Nanobody variants against glycine cleavage system H protein

Target, a bacterial glycine cleavage system H protein: MKYTDSHEWIILETAELARIGVTNYAQKELGDIVYVELPSVGKTVNAGQEVVVLESTKAAADVYSPVSGEIVEINPNLSSQPELINQSPEQNGWLLKVRLSNPSELDLLMDQTTYQAMLNGA

Starting nanobody, numbered sequentially along the chain: QVQLQESGGGLVQPGGSLRLSCAASGFTFSLYSMSWVRQAPGEGREWVSDINGRQGLTFYADSVKGRFTIARDNVKNTLYLLMDSLKSDDTAVYYCARRDGMRLDRGLAFLHWGQGTQVTVSS

The two are predicted to dock like this:
């Protein structure tokens, strides 16, 4: 699992397919999620592009794509159960899947140890 | 001991250019997103731009897109803001900041601030 400075995670399901969500840290900072605006399947995105809006009781936040590619799936449960993002942010609360157009972009991301060091103020 | 030291501000005519610098120390610079924020006289702080530490992805407020460029040098631990096509509305104190969390509150959340450098755009 790889991590961004903006608190997204990404994991490869295959060599060309990745699943994306927000970290446990991010959902704690946001508070209770009440609405998720997901993108259309088939949309092409660039790394760093805004792709999801999360609305909590405290704030609205953009989620940025860690990688470039085509959106091939969105989580069908989040329209009726946005709280999955709080309850299971790094598993059942996944947001979308991307077919990678540039797999080398993953090499720029943080591993878990580096991400944890950033959270601890290293 | 996060230390952020801005420089490069000054007086410039409309349409002119400036390059701001921010020397960073006391932390692992390459791990953190860095920000420029500005505060015009008598106004609240306004987020200007972010750049992330590893990917180098850049983000801009709509008011500066196409005119300003954020950059970083992770070897020299230095953040830059290249400002072109300056307008009177760009007159402000510009702050370098380290972002420790999510970009919330119109970009102002979780920032550790520098001292600021004055930019004045005057005809």
């Amino acid at each position: 699992m790889k991590y961004t400075d903006s608190h997204e995670w990404i994991i490869l399901e295959t060599a060309e397919l990745a699943r994306i969500g927000v970290t446990n840290y991010a959902q704690k900072e946001l508070g209770d999620i009440v609405y998720v605006e997901l993108p259309s399947v088939g949309k092409t995105v660039n790394a760093g592009q805004e792709v999801v809006v999360l609305e909590s009781t405290k704030a609205a936040a953009d989620v940025y794509s860690p990688v470039s590619g085509e959106i091939v799936e969105i989580n069908p449960n989040l329209s009726s159960q946005p709280e999955l993002i709080n309850q299971s942010p790094e598993q059942n609360g996944w947001l979308l899947k991307v077919r990678l157009s540039n797999p080398s972009e993953l090499d720029l991301l943080m591993d878990q140890t580096t991400y944890q060091a950033m959270l601890n103020g290293a | 001991q996060v230390q952020l030291q801005e420089s490069g501000g000054g007086l410039v005519q409309p349409g002119g250019s400036l390059r701001l610098s921010c020397a960073a120390s006391g932390f692992t610079f390459s791990l953190y997103s860095m920000s420029w924020v500005r505060q015009a006289p008598g106004e609240g702080r306004e987020w200007v731009s972010d750049i992330n530490g590893r990917q180098g992805l850049t983000f801009y407020a709509d008011s500066v897109k196409g005119r300003f460029t954020i950059a970083r040098d992770n070897v020299k631990n230095t953040l830059y803001l290249l400002m072109d096509s300056l307008k009177s509305d760009d007159t402000a104190v510009y702050y370098c900041a380290r972002r420790d969390g999510m970009r919330l509150d119109r970009g102002l959340a979780f920032l550790h601030w520098g001292q600021g450098t004055q930019v004045t755009v005057s005809s």

Nothing was measured; all structures and effects on binding were computed predictions.

Variant 1. Arg54Lys and Phe59Leu changed two binder CDR2 residues that had rested against target Met110 and Tyr64, respectively. The binder was predicted to grip about as tightly as the starting design, which remained the reference. Leu59 still met target Tyr64, while Lys54 only grazed the surface. Keeping a positive charge at one position and a hydrophobic group at the other probably made the pair tolerable.

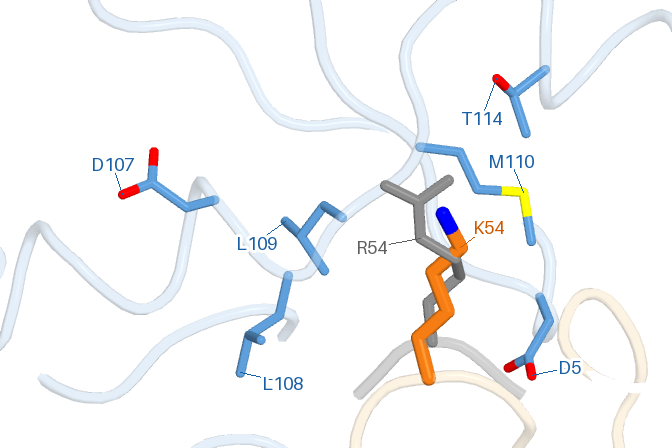
Arg54Lys, with the old side chain gray, the new one orange, and target residues including Asp5, Leu108 and Met110 blue. Throughout, dashed lines are the polar contacts of just the one model drawn; some don't hold up in repeat predictions, and the text doesn't count them.

Variant 2. Leu31Trp in CDR1 came with Gly101Asn in CDR3. Leu31 had brushed target Asp5, Thr114, Met118 and Ala122, and Gly101 had brushed target His7 and Tyr25. The pair was expected to weaken binding. Trp31 lay against the target helix at Thr114, Ala117 and Met118, but binder Thr28 lost its backbone hydrogen bond with target Ala122. The added bulk may have displaced CDR1.

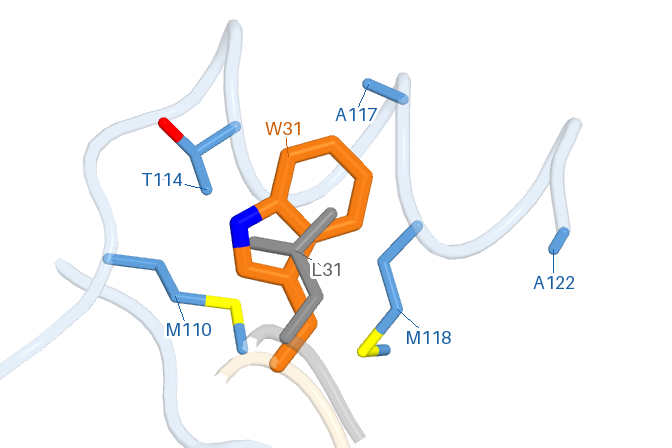
Leu31Trp beside target Thr114, Ala117 and Met118.

Variant 3. Phe27Val replaced a CDR1 residue in light contact with target Ala122, and Arg54Tyr replaced the arginine on target Met110. Incorporating both reduced predicted affinity. Tyr54 spread across target Leu108, Leu109, Met110 and Thr114, but Val27 made no lasting contact, and binder Thr28 and Tyr32 lost their hydrogen bonds to target Ala122. Extra packing apparently did not compensate for a loosened CDR1.

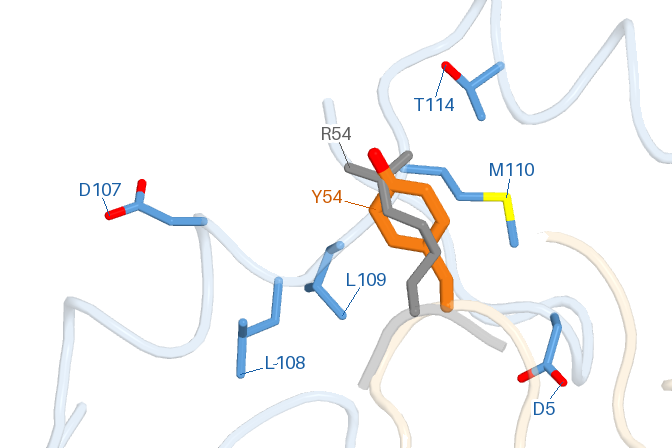
Arg54Tyr beside target Leu108, Leu109, Met110 and Thr114.

Variant 4. Asn52Ser and Leu57Trp were built into CDR2, where Asn52 had touched target Asp5 and Leu57 had covered target Ala47 and Gly48. This variant was modelled as a much stronger binder and became the reference. Trp57 kept the leucine's contacts and reached target Thr4, Ser65 and Pro66, while Ser52 only skimmed target Asp5. The broad indole ring, bridging several target loops, was the likelier contributor, although neither change was tried alone.

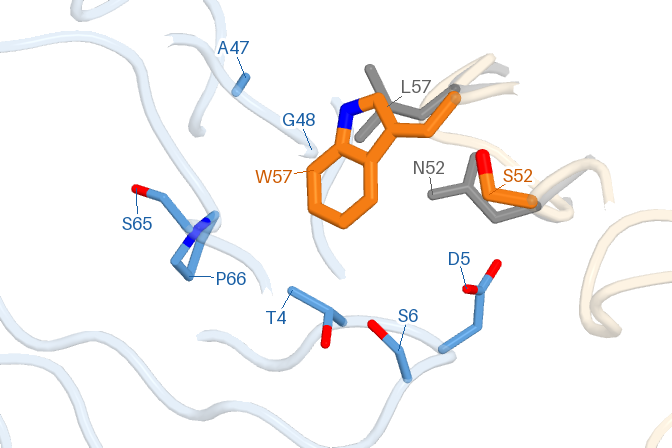
Leu57Trp and Asn52Ser with target Asp5, Ala47, Gly48, Ser65 and Pro66.

Variant 5. Tyr32Leu removed a CDR1 tyrosine that had hydrogen-bonded to the target backbone at Met118 and Ala122, and Ser52Glu replaced the serine near target Asp5. With both in place, the binder was predicted to bind far worse. No reliable bound arrangement emerged, so new contacts could not be read. Loss of the tyrosine's ring and hydroxyl, or repulsion between Glu52 and target Asp5, could have been responsible.

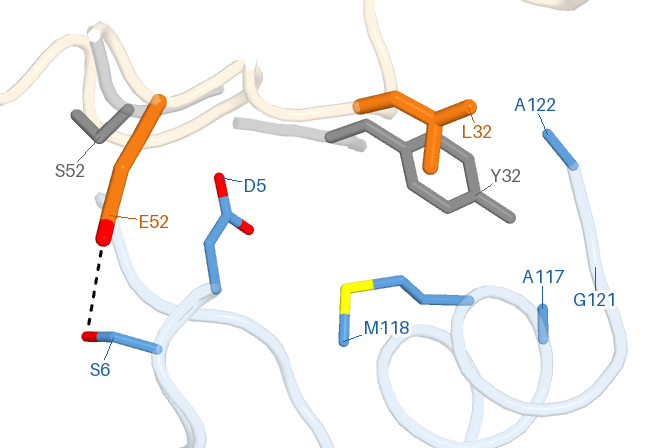
Tyr32Leu and Ser52Glu with target Asp5, Met118, Gly121 and Ala122.

Variant 6. Phe27Leu and Gln55Val altered residues that had, respectively, grazed target Ala122 and leaned on target Leu109. The computed verdict was a large loss. Leu27 held no steady contact, and Val55 moved onto target Leu108. Binder Asp100 gained hydrogen bonds, but binder Tyr32 and Met102 lost theirs to target Met118 and Glu29. As in variant 3, removing Phe27 may have undermined the shape of CDR1.

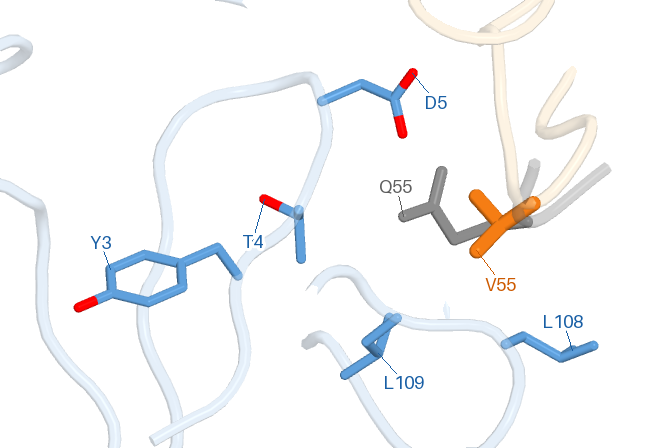
Gln55Val near target Asp5, Leu108 and Leu109.

Variant 7. Tyr32Asp was paired with Met102Phe in CDR3. Tyr32 had held the target's C-terminal segment, while Met102 had nestled against target Ala26 and Leu30 and bonded through its backbone to target Glu29. Once both changes were made, the predicted grip was far looser than the reference's. The binder could not be placed with confidence. A charge beside hydrophobic target Met118, or a rigid ring replacing flexible methionine, may have spoiled the fit.

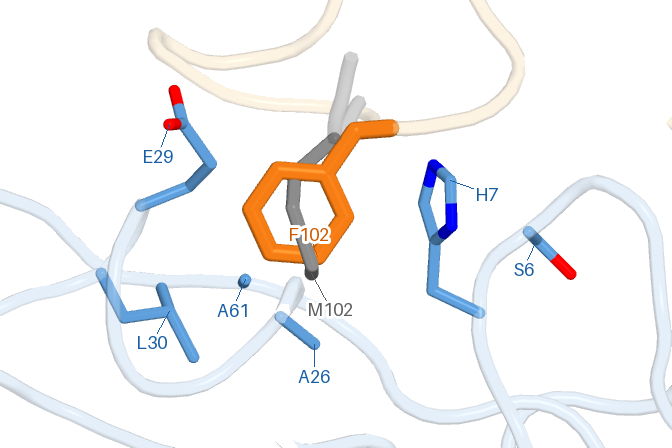
Met102Phe among target His7, Ala26, Glu29, Leu30 and Ala61.

Variant 8. Asp105Ser and Ala109Asp both fell in CDR3. Asp105 had scarcely reached target Ala59 and Ala60, and Ala109 had no stable target contact. The pair was expected to improve binding and was carried into the reference. Ser105 formed a backbone-to-backbone hydrogen bond with target Ala60, and binder Arg103 settled against target Tyr64, while Asp109 found no steady partner. Removing the acid at 105 perhaps eased the approach to a target strand bearing Asp62.

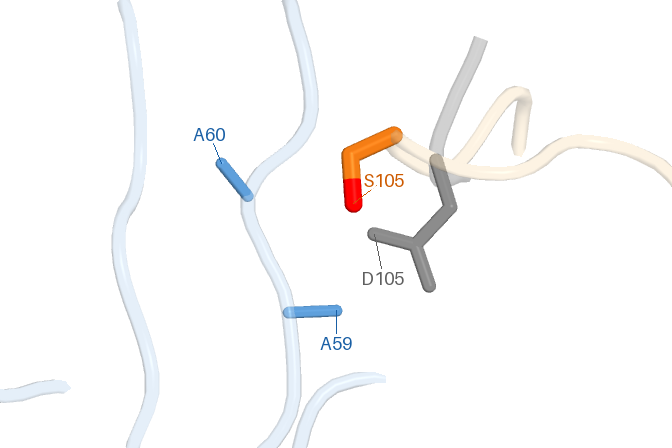
Asp105Ser beside target Ala59 and Ala60.

Variant 9. Gly53Tyr and Arg54Asp changed neighbours in CDR2. The Gly53 backbone had hydrogen-bonded to target Asp5, and Arg54 had lightly touched that residue and the target patch around Met110. Incorporating both sharply reduced predicted affinity, and no dependable complex was obtained. The loop may have needed glycine's small size, or Asp54 may have repelled target Asp5.

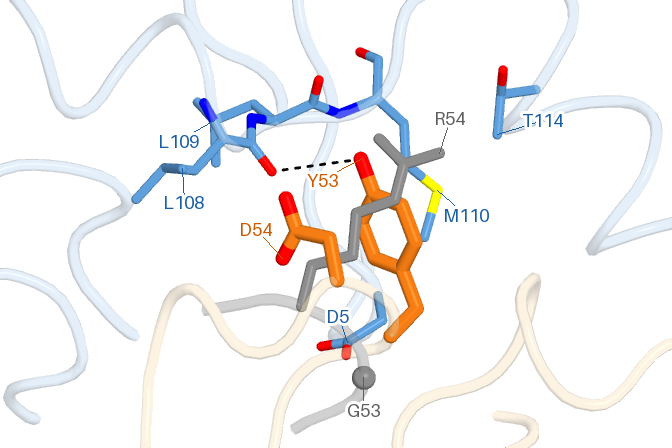
Gly53Tyr and Arg54Asp near target Asp5, Leu108, Met110 and Thr114.

Variant 10. Ser33Pro replaced a CDR1 serine hydrogen-bonded to target Asp5, and Arg103Phe replaced the arginine lying on target Tyr64. The variant was modelled as a weaker binder than the reference. Pro33 touched target Asp5 without bonding, and Phe103 left target Tyr64 for faint contacts elsewhere. Binder Asp100 and Met102 also lost backbone hydrogen bonds. Proline's lack of a hydrogen-bond donor and a shifted CDR3 were both plausible causes.

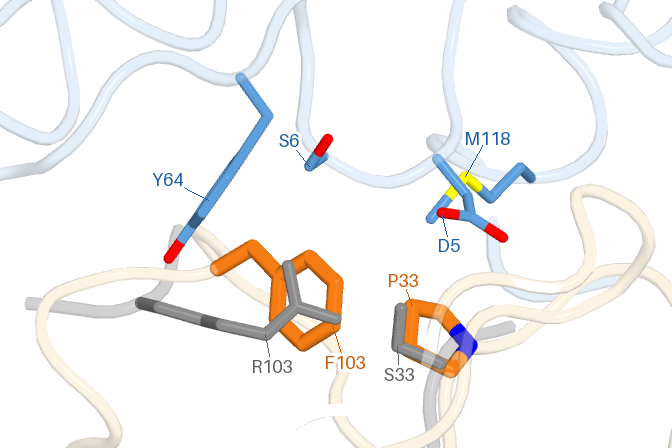
Arg103Phe and Ser33Pro with target Asp5, Ser6 and Tyr64.

Variant 11. Leu31Ile and Tyr32Trp changed two residues resting on target Met118, with Tyr32 also bonded to the target backbone there and at Ala122. With these in place, the binder was predicted to bind worse. Ile31 added contact with target Thr114. Trp32 preserved the packing and the bond to target Ala122, but not the bond to Met118, suggesting that a larger ring could not fully reproduce tyrosine's bonding geometry.

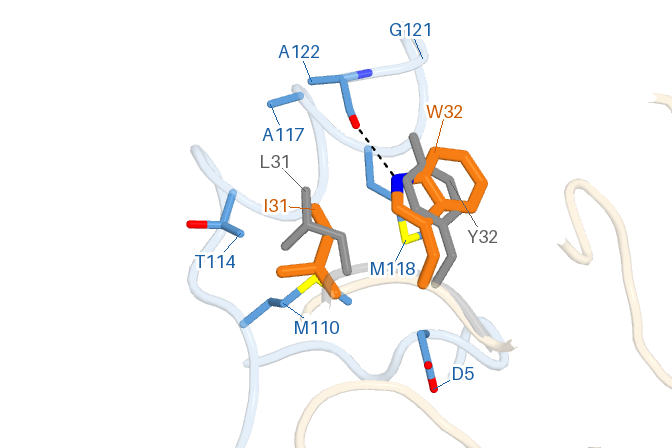
Tyr32Trp and Leu31Ile with target Thr114, Met118, Gly121 and Ala122.

Variant 12. Gln55Arg was combined with Trp57Leu. Gln55 had touched target Leu109, and Trp57 had covered target Ala47, Gly48, Ser65 and Pro66. The prediction was a large loss in binding. Arg55 added packing and a salt bridge to target Asp5, but Leu57 only skimmed target Ala47 and Gly48. Read alongside variant 4, this pointed to the value of the indole, though a cost from Arg55 could not be excluded.

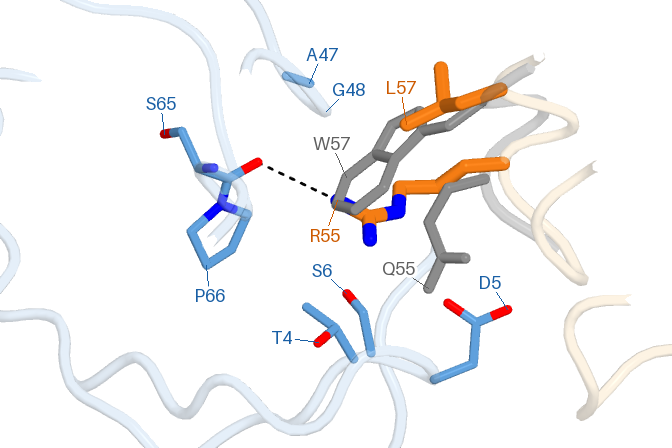
Gln55Arg and Trp57Leu with target Asp5, Ala47, Gly48 and Pro66.

Variant 13. Phe59Tyr added a hydroxyl to the ring on target Tyr64, and Ser105Arg lengthened the residue whose backbone paired with target Ala60. Once both were made, the binder was predicted to grip more tightly, and it became the reference. Tyr59 kept its packing and hydrogen-bonded to the backbone of target Gly48. Arg105 kept the backbone bond, reached target Val53 and formed a salt bridge with target Asp62, whose backbone now paired with binder Arg103. Both changes likely helped by adding polar contacts while preserving existing ones.

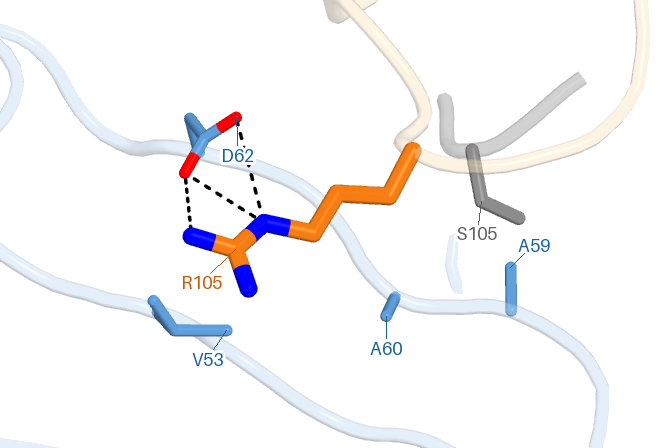
Ser105Arg beside target Val53, Ala60 and Asp62.

Variant 14. Met102Tyr and Arg103Asn altered the middle of CDR3. Met102 had sat among target His7, Ala26, Glu29, Leu30 and Ala61, while Arg103 had engaged target Asp62 and Tyr64. The pair was expected to weaken binding greatly. Tyr102 kept the same neighbours but lost the backbone bond to target Glu29, Asn103 made no lasting contact, and binder Arg105 lost its bond to target Ala60. CDR3 seemed to have slipped out of alignment with the target strand.

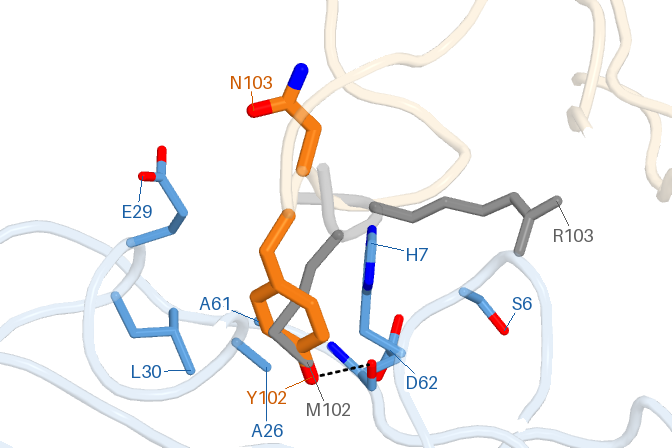
Met102Tyr and Arg103Asn with target His7, Glu29, Leu30 and Asp62.

Variant 15. Leu31Ile changed the leucine on target Thr114 and Met118, and Met102Phe changed the methionine between the target's Ala26 to Leu30 helix and Ala61. Incorporating both greatly reduced computed affinity. Ile31 kept the leucine's contacts, whereas Phe102 lost target Glu29 and binder Arg103 lost its backbone bond with target Asp62. As in variants 7 and 14, a rigid ring at 102 was suspect, though it was never tried alone.

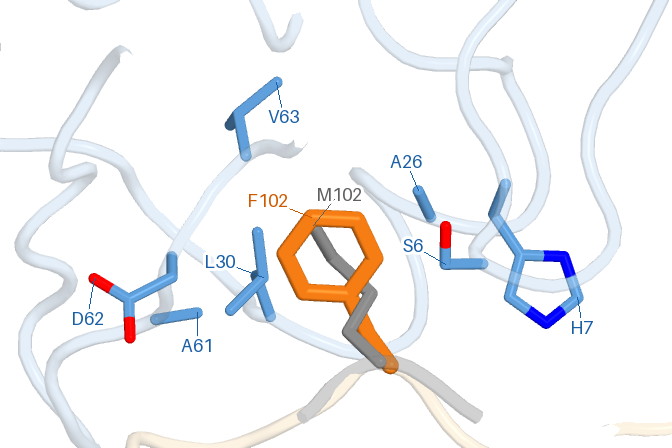
Met102Phe with target His7, Ala26, Leu30, Ala61 and Asp62.

The best design was variant 13, predicted to bind far better than the start. Its net changes were Asn52Ser, Leu57Trp, Phe59Tyr, Asp105Arg and Ala109Asp.

Final sequence: QVQLQESGGGLVQPGGSLRLSCAASGFTFSLYSMSWVRQAPGEGREWVSDISGRQGWTYYADSVKGRFTIARDNVKNTLYLLMDSLKSDDTAVYYCARRDGMRLRRGLDFLHWGQGTQVTVSS

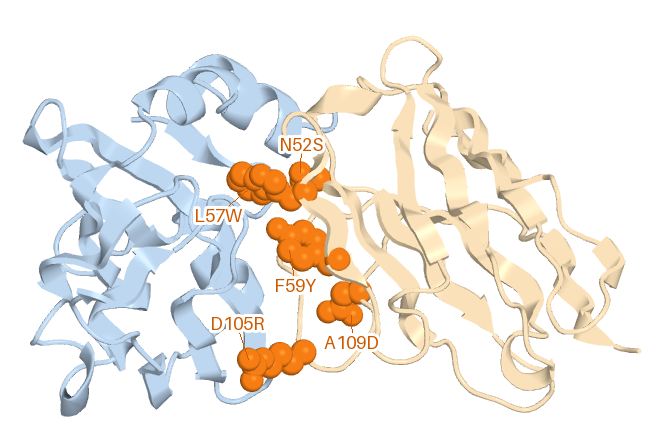
The final complex, with the target pale blue, the binder pale orange and side chains differing from the start as orange spheres.

The predictions favored a binder that engaged this target with all three CDRs, although the paired changes left each position's role an inference. In CDR1, they favored Tyr32 bonded to the target's C-terminal backbone, with Thr28 and Leu31 alongside and Phe27 as a probable support. Near target Asp5, they favored small residues, with binder Ser33 and Gly53 supplying hydrogen bonds. In CDR2, they favored a broad aromatic at 57, covering target Ala47, Gly48 and Pro66, and tyrosine at 59 against target Tyr64. In CDR3, they favored flexible methionine at 102 and arginines at 103 and 105, whose backbones paired with the target strand while Arg105 met the charge of target Asp62.

The changes to avoid, on the same predictions, were aromatic rings at binder position 102, smaller side chains at 27 or 57, replacement of Tyr32 or Arg103, and acids at 52 or 54. Extra side-chain contacts generally did not improve predicted binding when established backbone hydrogen bonds were lost in exchange.